Engineer: The target is a WXG100 family type VII secretion target from Kribbella: MGNVPHPLRTYLLELQKSVQGVQQQLTGKLDRPHKNFAAGNIWAGPTADRWGTRLSDQRTSYNTELNRLGNEVAERLAKTPATCTEEEATDWKRRLGLA

The starting nanobody, numbered sequentially along its chain, is: QVQLQESGGGLVQAGGSLRLSCAASGGTSRISTMAWFRQAPGKAREFAAGINVKTGGTDYEDSVKGRFTISRDNAKNTMYLQMNSLKPEDTAVYYCAARVSLLLIIDYDEEEYNYWGKGTQVTVSS

A model of the two together, with the target as the first chain:
């Protein structure tokens, strides 16, 4: 019945690992430029303030979408069986572009 | 808020063709997948064809492969289903569905689709 590893589950586990890795890298790398920009270290005045606000807004929007992807991956993993039939696996490999 | 409107259903003789349209409006930018589901009399609603709106990739239920073609016009936000070589068993209400997800998977499960049209009747006579 469920005789082979489920390809969607394998794909989602790998995607989860990738998402978590990107989250760790972005937290370290984006924080430094964001802090300098927000503190006005590069330049001062209303223009610098607006650029710092825009960079912070873009970083927040990017992190929000990345976290949403992570949540969607986790939710789908919870629904995905560990195994499936060979026929189901063939279908899922095709859907995922792995066939 | 996405709204979906089907058109193109009707009565056709076996062996004939129909082209269904599904116009999407509203906040369509987050749609990842669109699909056609169908519900034959007395049966559950089932996946017929789907399209990934980003990649153009398609998938079909086995009984319609080679006869049905799904496509999308991105400029018009309209999905089409070209149905050729129609059979009486293709008689059903056809529903347009749209999925909003960051996972770009064509899903067979109707529970994964966020927005639905009202359906259009396709009747294939012998």
């Amino acid at each position: 019945m469920g005789n082979v590893p489920h390809p969607l589950r394998t794909y989602l586990l790998e995607l989860q690992k990738s998402v978590q890795g990107v989250q760790q890298q972005l937290t370290g790398k984006l924080d430094r430029p964001h802090k300098n920009f927000a503190a006005g270290n590069i330049w001062a005045g209303p223009t610098a303030d607006r650029w710092g606000t825009r960079l912070s807004d873009q970083r927040t929007s990017y992190n929000t979408e990345l976290n949403r992807l992570g949540n969607e991956v986790a939710e789908r993993l919870a629904k995905t069986p560990a195994t499936c039939t060979e026929e189901e696996a063939t279908d899922w490999k095709r859907r995922l572009g792995l066939a | 808020q996405v709204q979906l409107q089907e058109s193109g259903g009707g009565l056709v003789q076996a062996g004939g063709s129909l082209r269904l349209s599904c116009a999407a409006s509203g906040g369509t930018s987050r749609i990842s997948t669109m699909a056609w589901f169908r519900q034959a009399p007395g049966k559950a609603r089932e996946f017929a064809a789907g399209i990934n709106v980003k990649t153009g990739g398609t998938d079909y239920e086995d009984s319609v492969k080679g006869r049905f073609t799904i496509s999308r016009d991105n400029a018009k936000n309209t999905m089409y289903l070209q149905m050729n070589s129609l059979k009486p068993e293709d008689t059903a209400v056809y529903y347009c569905a749209a999925r909003v997800s960051l996972l770009l998977i064509i899903d067979y499960d109707e529970e994964e689709y966020n927005y639905w049209g009202k359906g259009t009747q396709v009747t294939v006579s012998s």

Analyst: All structures and binding outcomes here are a model's predictions, not measurements.

Engineer: The first mutant combines D107E and Y108D in the binder's CDR3. What do the old residues touch?

Analyst: The starting design has no reliable pose, so their partners are unknown. The pair is computed to be favorable and becomes the template. E107 forms a salt bridge with the target's R76, while D108 lies against the target's R95 and pairs with its charge. Acids probably suit this basic patch, though neither substitution can take the credit alone.

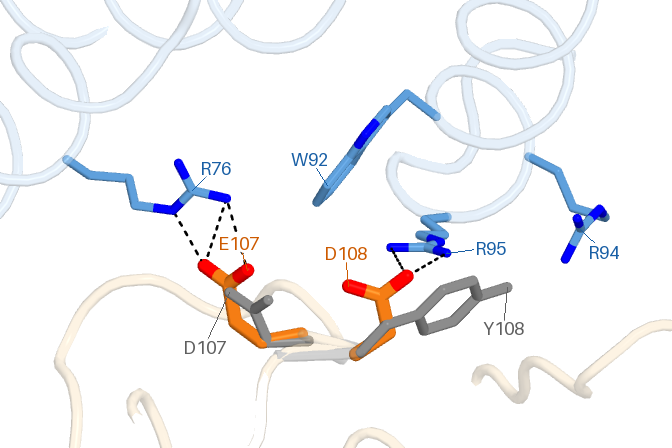
D107E and Y108D near target R76, W92, R94 and R95, with old side chains gray, new ones orange and target residues blue. These views use one predicted model apiece and draw its polar contacts as dashes; some don't hold up in repeat predictions, and the text doesn't count them.

Engineer: What about L103W with E112N, both in CDR3? L103 rests on the target's L12, E72, V73 and R76, and E112 pairs with its K79.

Analyst: That is computed to be strongly unfavorable, and the template stays. The model cannot place the mutant reliably. Tryptophan may be too bulky for the leucine's site, and asparagine gives up a charge, so either could be responsible.

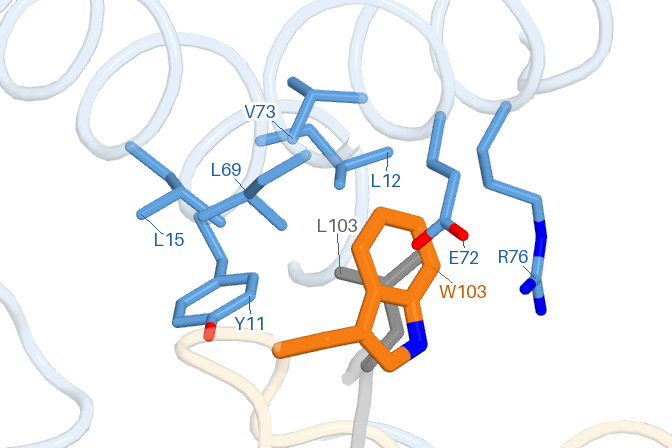
L103W with target L12, L69, E72, V73 and R76.

Engineer: Suppose G57D goes into CDR2 and E107D into CDR3. G57 has no consistent partner, and E107 bridges to the target's R76.

Analyst: The result is computed to be favorable, so both carry forward. D57 makes no steady contact either. D107 keeps the bridge and adds packing against the target's W92, and the binder's E111 now pairs with target K79, although binder R30 loses target E65. Extra negative charge may suit this surface, but the two effects cannot be separated.

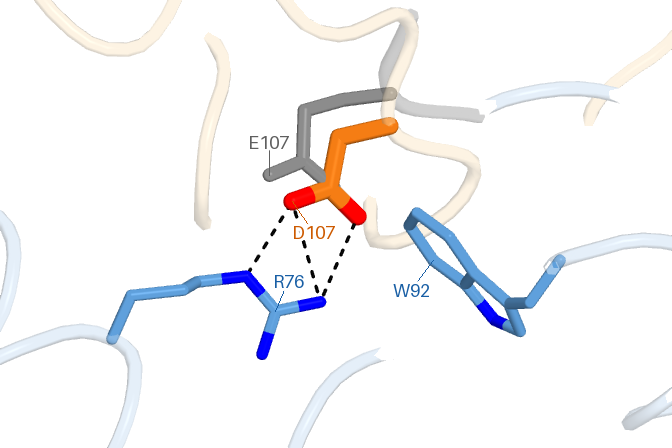
E107D with target R76 and W92.

Engineer: How does S101R fare? This CDR3 serine hydrogen-bonds to the target's E72.

Analyst: It is computed to be favorable and joins the template. R101 packs against E72, with no salt bridge evident, and the binder's R99 no longer sits near the like-charged target R76. The longer side chain's packing and the relief of that repulsion may both help.

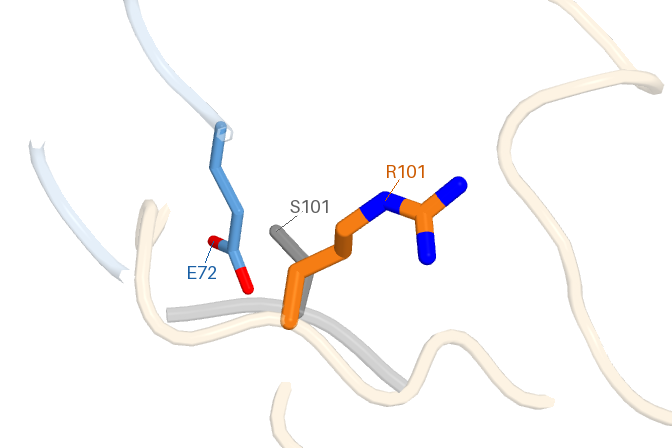
S101R with target E72.

Engineer: Take L102V with D107E. In CDR3, L102 touches the target's R68, L69 and E72, with a backbone hydrogen bond to E72. D107 contacts its R76 and W92.

Analyst: Together they are computed to be unfavorable, and neither is kept. V102 preserves the leucine's contacts. E107 holds R76 but leaves W92, and the binder's D109 and E111 lose their bridges to target K79. A small shift of the loop might account for the cost.

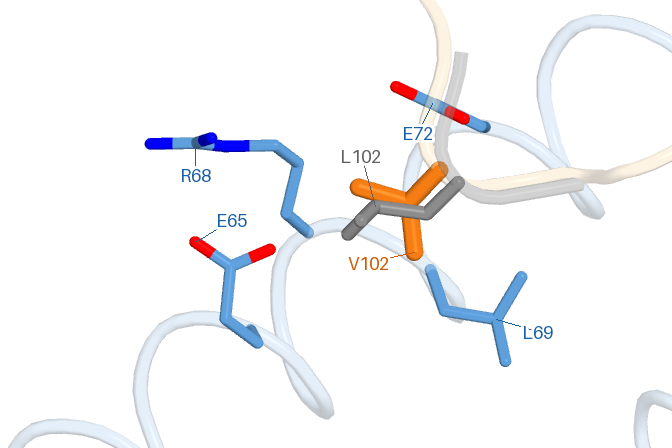
L102V with target E65, R68, L69 and E72.

Engineer: What happens with D59S, D108N and D109E? D59, in CDR2, packs and forms salt bridges with the target's R94 and R95. In CDR3, D108 pairs with R95 and D109 with target K79.

Analyst: This mutant is computed to be unfavorable, leaving the template in place. S59 and N108 still touch R95 but carry no charge, and E109 only grazes target R76. The lost charge pairs are a plausible cause, though no single position is implicated.

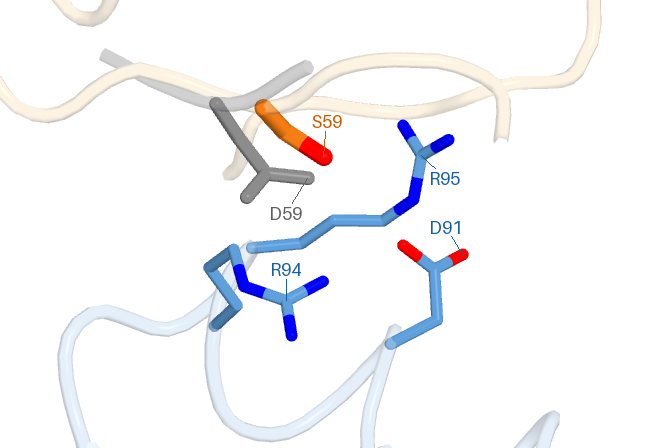
D59S with target D91, R94 and R95.

Engineer: And D59P with I106L? D59 has those bridges to the target's R94 and R95, while I106, in CDR3, just brushes its W92 and R95.

Analyst: The combination is computed to be very unfavorable and is dropped. P59 has no lasting target contact, while L106 makes a backbone hydrogen bond to R95. Proline removes the charge and restricts the backbone, which may matter, but the leucine could also contribute.

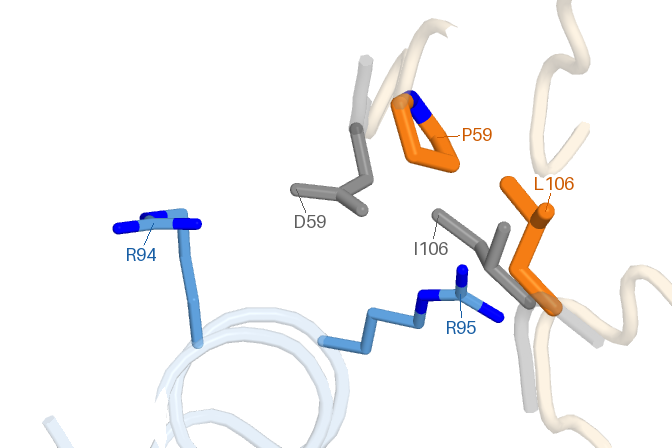
D59P and I106L with target R94 and R95.

Engineer: Consider L102V with I105R. L102 lies on the target's R68, L69 and E72, and I105, also in CDR3, rests against its W92.

Analyst: These are computed to be strongly unfavorable, so we keep the template. No dependable pose emerges. I suspect the arginine, which replaces a hydrophobic contact with a positive charge near a basic surface, but it is not tested alone.

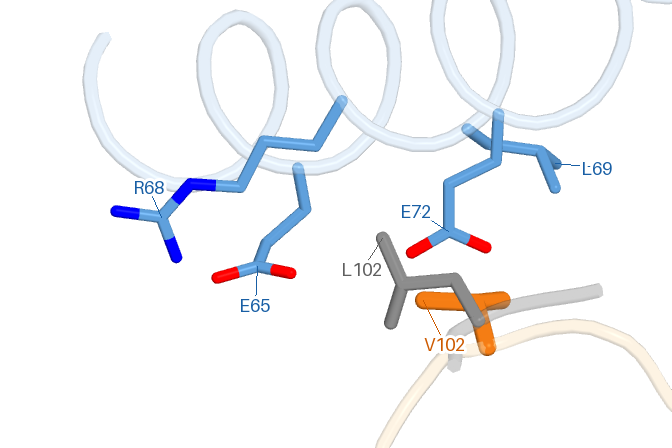
L102V overlaid on the template's pose, with target E65, R68, L69 and E72.

Engineer: What of L102F, D108Y and E112N? L102 has the same partners, D108 pairs with the target's R95, and E112 touches its R76 and pairs with K79.

Analyst: The trio is computed to be heavily unfavorable and is set aside. Again there is no trustworthy pose. Removing acids while adding aromatic bulk could disturb both charge pairing and fit.

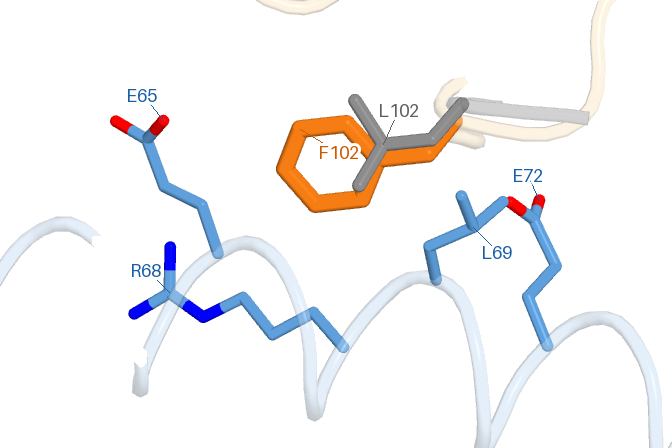
L102F with target E65, R68, L69 and E72.

Engineer: What does L102V do by itself, given the leucine's contacts with the target's R68, L69 and E72?

Analyst: It is computed to be about neutral, and the template keeps leucine. Valine retains those contacts and the backbone bond, while the binder's L103 trades target R76 for L69. The full leucine side chain seems dispensable. The earlier setbacks involving L102V therefore probably come from the accompanying substitutions or their combination with it.

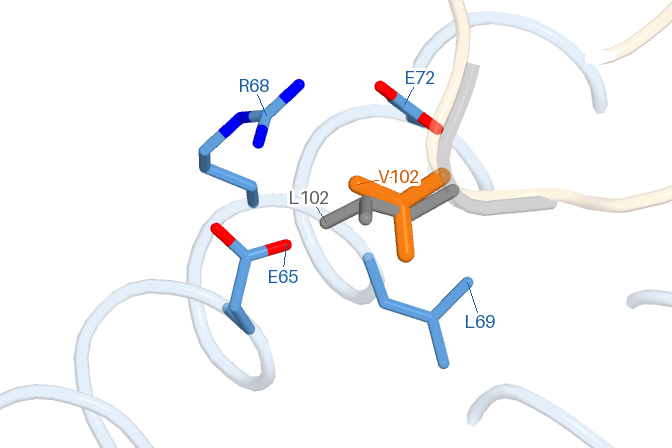
L102V with target E65, R68, L69 and E72.

Engineer: And D59Y alone, replacing the aspartate that bridges to the target's R94 and R95?

Analyst: Tyrosine is computed to be highly unfavorable and is not adopted. It packs on the target's D91, R94 and R95 and hydrogen-bonds to D91 and R95, but the salt bridges go. The binder's I105 and D107 also leave target W92, and its E111 leaves K79. The large ring may displace CDR3, so added local contacts need not improve predicted binding.

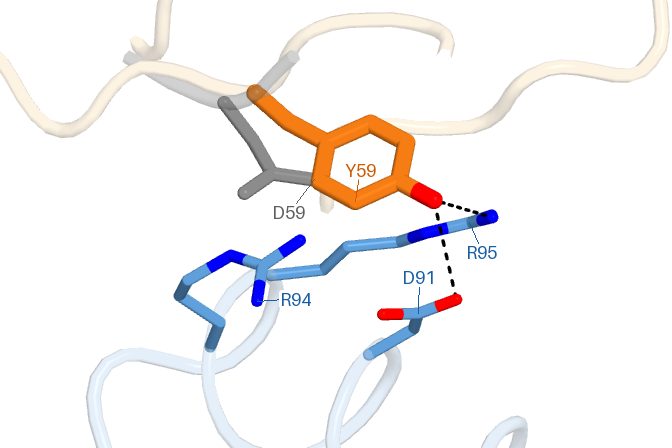
D59Y with target D91, R94 and R95.

Engineer: How about D59A with R101I? D59 pairs with the target's R94 and R95, and R101 leans on its E72.

Analyst: Here the change is computed to be sharply unfavorable, and the template stands. A59 touches only R95, and I101 still packs on E72. The binder's I105 and D107 come away from target W92. Both substitutions remove a charge, and the contacts do not reveal which matters more.

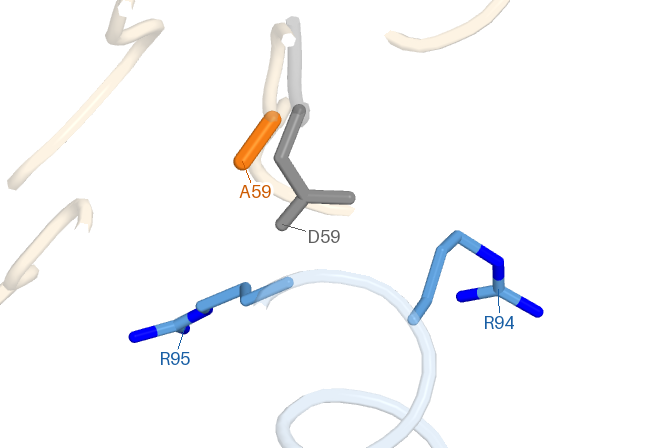
D59A with target R94 and R95.

Engineer: Suppose we combine L103I and I106G. L103 packs against the target's L12 and R76, with a backbone hydrogen bond to E72. I106 only skims its W92 and R95.

Analyst: That pairing is computed to be very unfavorable and is discarded. The binder has no convincing placement. Isoleucine branches closer to the backbone and may fit the leucine's site poorly, while glycine could loosen the loop.

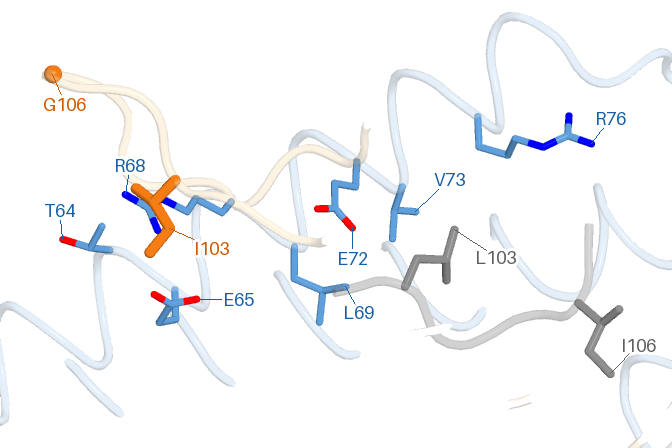
L103I and I106G overlaid on the template's pose, with target R68, L69, E72, V73 and R76.

Engineer: What is the effect of E112N alone? The glutamate touches the target's R76 and forms a salt bridge with its K79.

Analyst: Even alone, it is computed to be strongly unfavorable, so E112 stays. Asparagine manages a hydrogen bond to K79, but the binder's D109 and E111 lose their bridges to that lysine too. E112 probably holds this acidic stretch against the target. Its loss could also explain much of the decline in the earlier mutants carrying E112N.

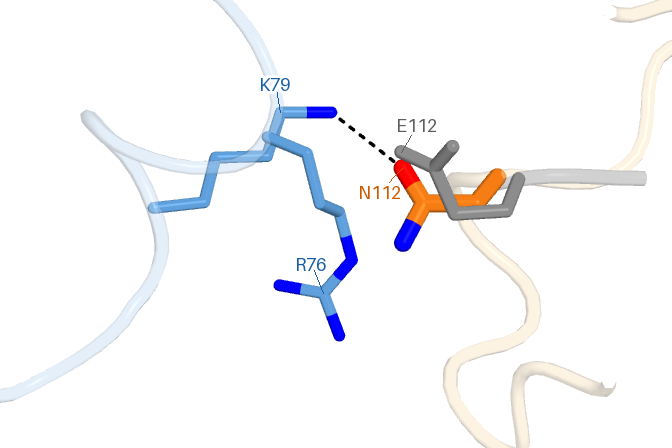
E112N with target R76 and K79.

Engineer: And D107S? The aspartate pairs with the target's R76 and packs against its W92.

Analyst: Serine is computed to be markedly unfavorable, and the template is unchanged. S107 has no stable partner. The binder's D59 also loses its bridge to target R94, and D108 its packing on R95. Both aspartate and glutamate can pair with R76, so the negative charge is probably what this position needs.

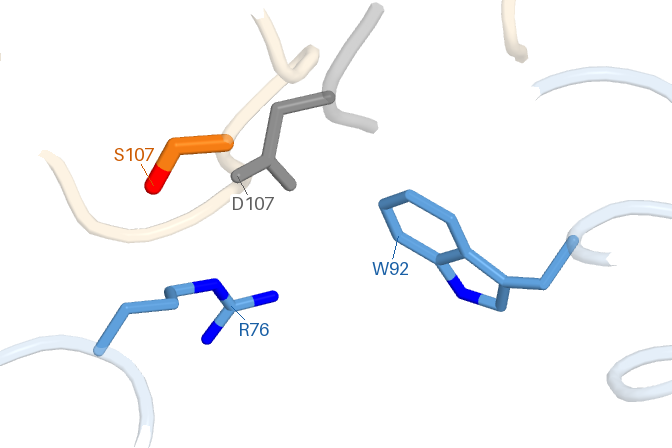
D107S with target R76 and W92.

Engineer: Take D59G, L102A and D107E together. D59 bridges to the target's R94 and R95, L102 touches its R68, L69 and E72, and D107 contacts its R76 and W92.

Analyst: This set is computed to be favorable and becomes the template. G59 hardly reaches R95. A102 keeps R68, L69 and the backbone bond to E72, and E107 both packs and pairs with R76. The binder's framework K65 gains a bridge to target D91, and L103 adds packing on target L69 and E72, although binder D109 and E111 let go of K79.

Smaller side chains may let the binder settle differently, but none of these substitutions is isolated. D59's bridges are evidently dispensable in this setting, and E107's effect seems to depend on its company.

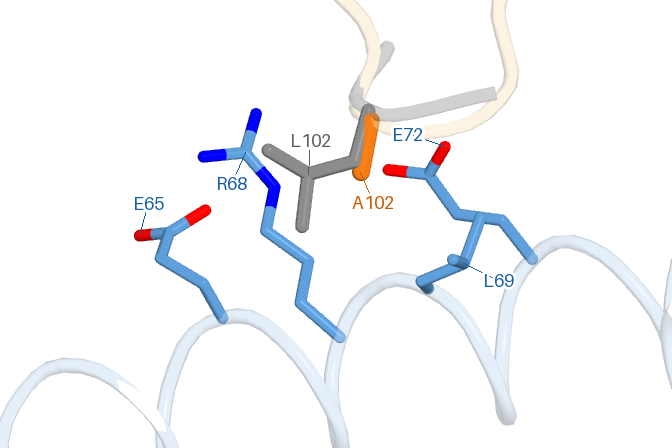
L102A with target E65, R68, L69 and E72.

Engineer: What about L103T? The leucine now contacts the target's L12, L69, E72, V73 and R76, with a backbone hydrogen bond to E72.

Analyst: Threonine is computed to be severely unfavorable, so leucine remains. T103 keeps the backbone bond and adds another hydrogen bond to E72, but loses the other partners. That polar contact apparently cannot replace leucine's reach into the hydrophobic patch between the target's helices.

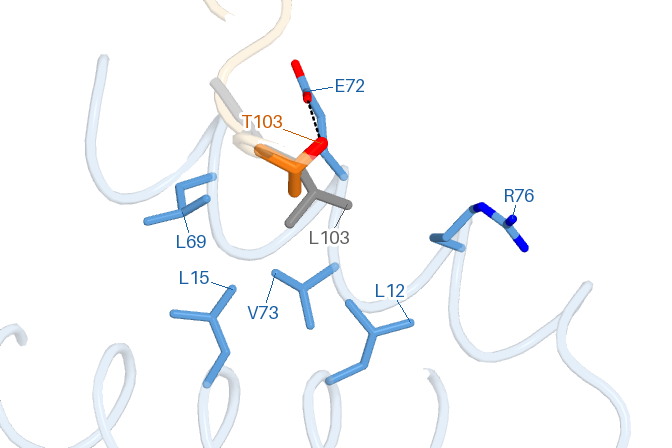
L103T with target L12, L15, L69, E72, V73 and R76.

Engineer: How do G59D, V100A and L103I fare? G59 grazes the target's R95, V100 in CDR3 has no regular partner, and L103 fills that hydrophobic patch.

Analyst: The mutant is computed to be strongly unfavorable and is not retained. D59 regains its bridges to target R94 and R95, and A100 brushes target R68. I103 keeps only target E72 and V73. The binder's K65 loses target D91, and I106 loses R95. Poorer packing at 103 would fit the other substitutions there, though the blame may be shared.

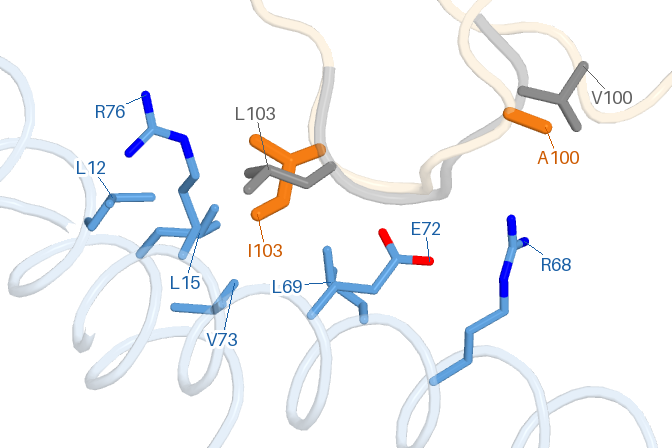
L103I and V100A with target L12, R68, L69, E72, V73 and R76.

Engineer: Which design comes out best overall?

Analyst: The current template, which carries G57D, D59G, S101R, L102A, D107E and Y108D. It has a confident modelled interface and is computed to be far more favorable than the start.

Its sequence is: QVQLQESGGGLVQAGGSLRLSCAASGGTSRISTMAWFRQAPGKAREFAAGINVKTGDTGYEDSVKGRFTISRDNAKNTMYLQMNSLKPEDTAVYYCAARVRALLIIEDDEEEYNYWGKGTQVTVSS

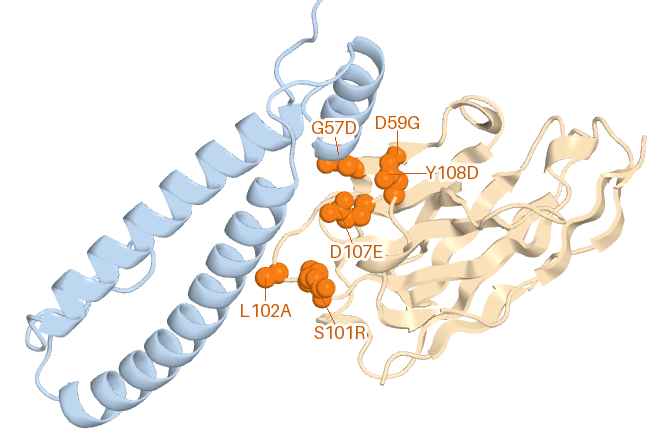
The final complex, with the target pale blue, the binder pale orange and side chains that differ from the start as orange spheres.

Engineer: What does this target want from a binder?

Analyst: The predictions favor a CDR3 that combines hydrophobic packing with well-placed acids. Binder L103 reaches the target's L12, L69 and V73, and the backbone at 102 and 103 hydrogen-bonds to target E72. Alanine or valine can serve at 102, and arginine is preferred to serine at 101. The binder's I105 packs on target L8 and R76, and I106 on R95.

Around that core, they favor an acid at 107 for the target's R76, aspartate at 108 for R95 and glutamate at 112 for K79. Single substitutions support 107 and 112, while 108 changes only alongside others. Framework K65 adds a bridge to target D91, and position 59 can be glycine in the final combination.

The clearest things to avoid are neutralizing 107 or 112, putting tyrosine at 59 and replacing L103. Phenylalanine at 102, arginine at 105, glycine at 106 and proline at 59 are also suspect, though each appears only with other substitutions.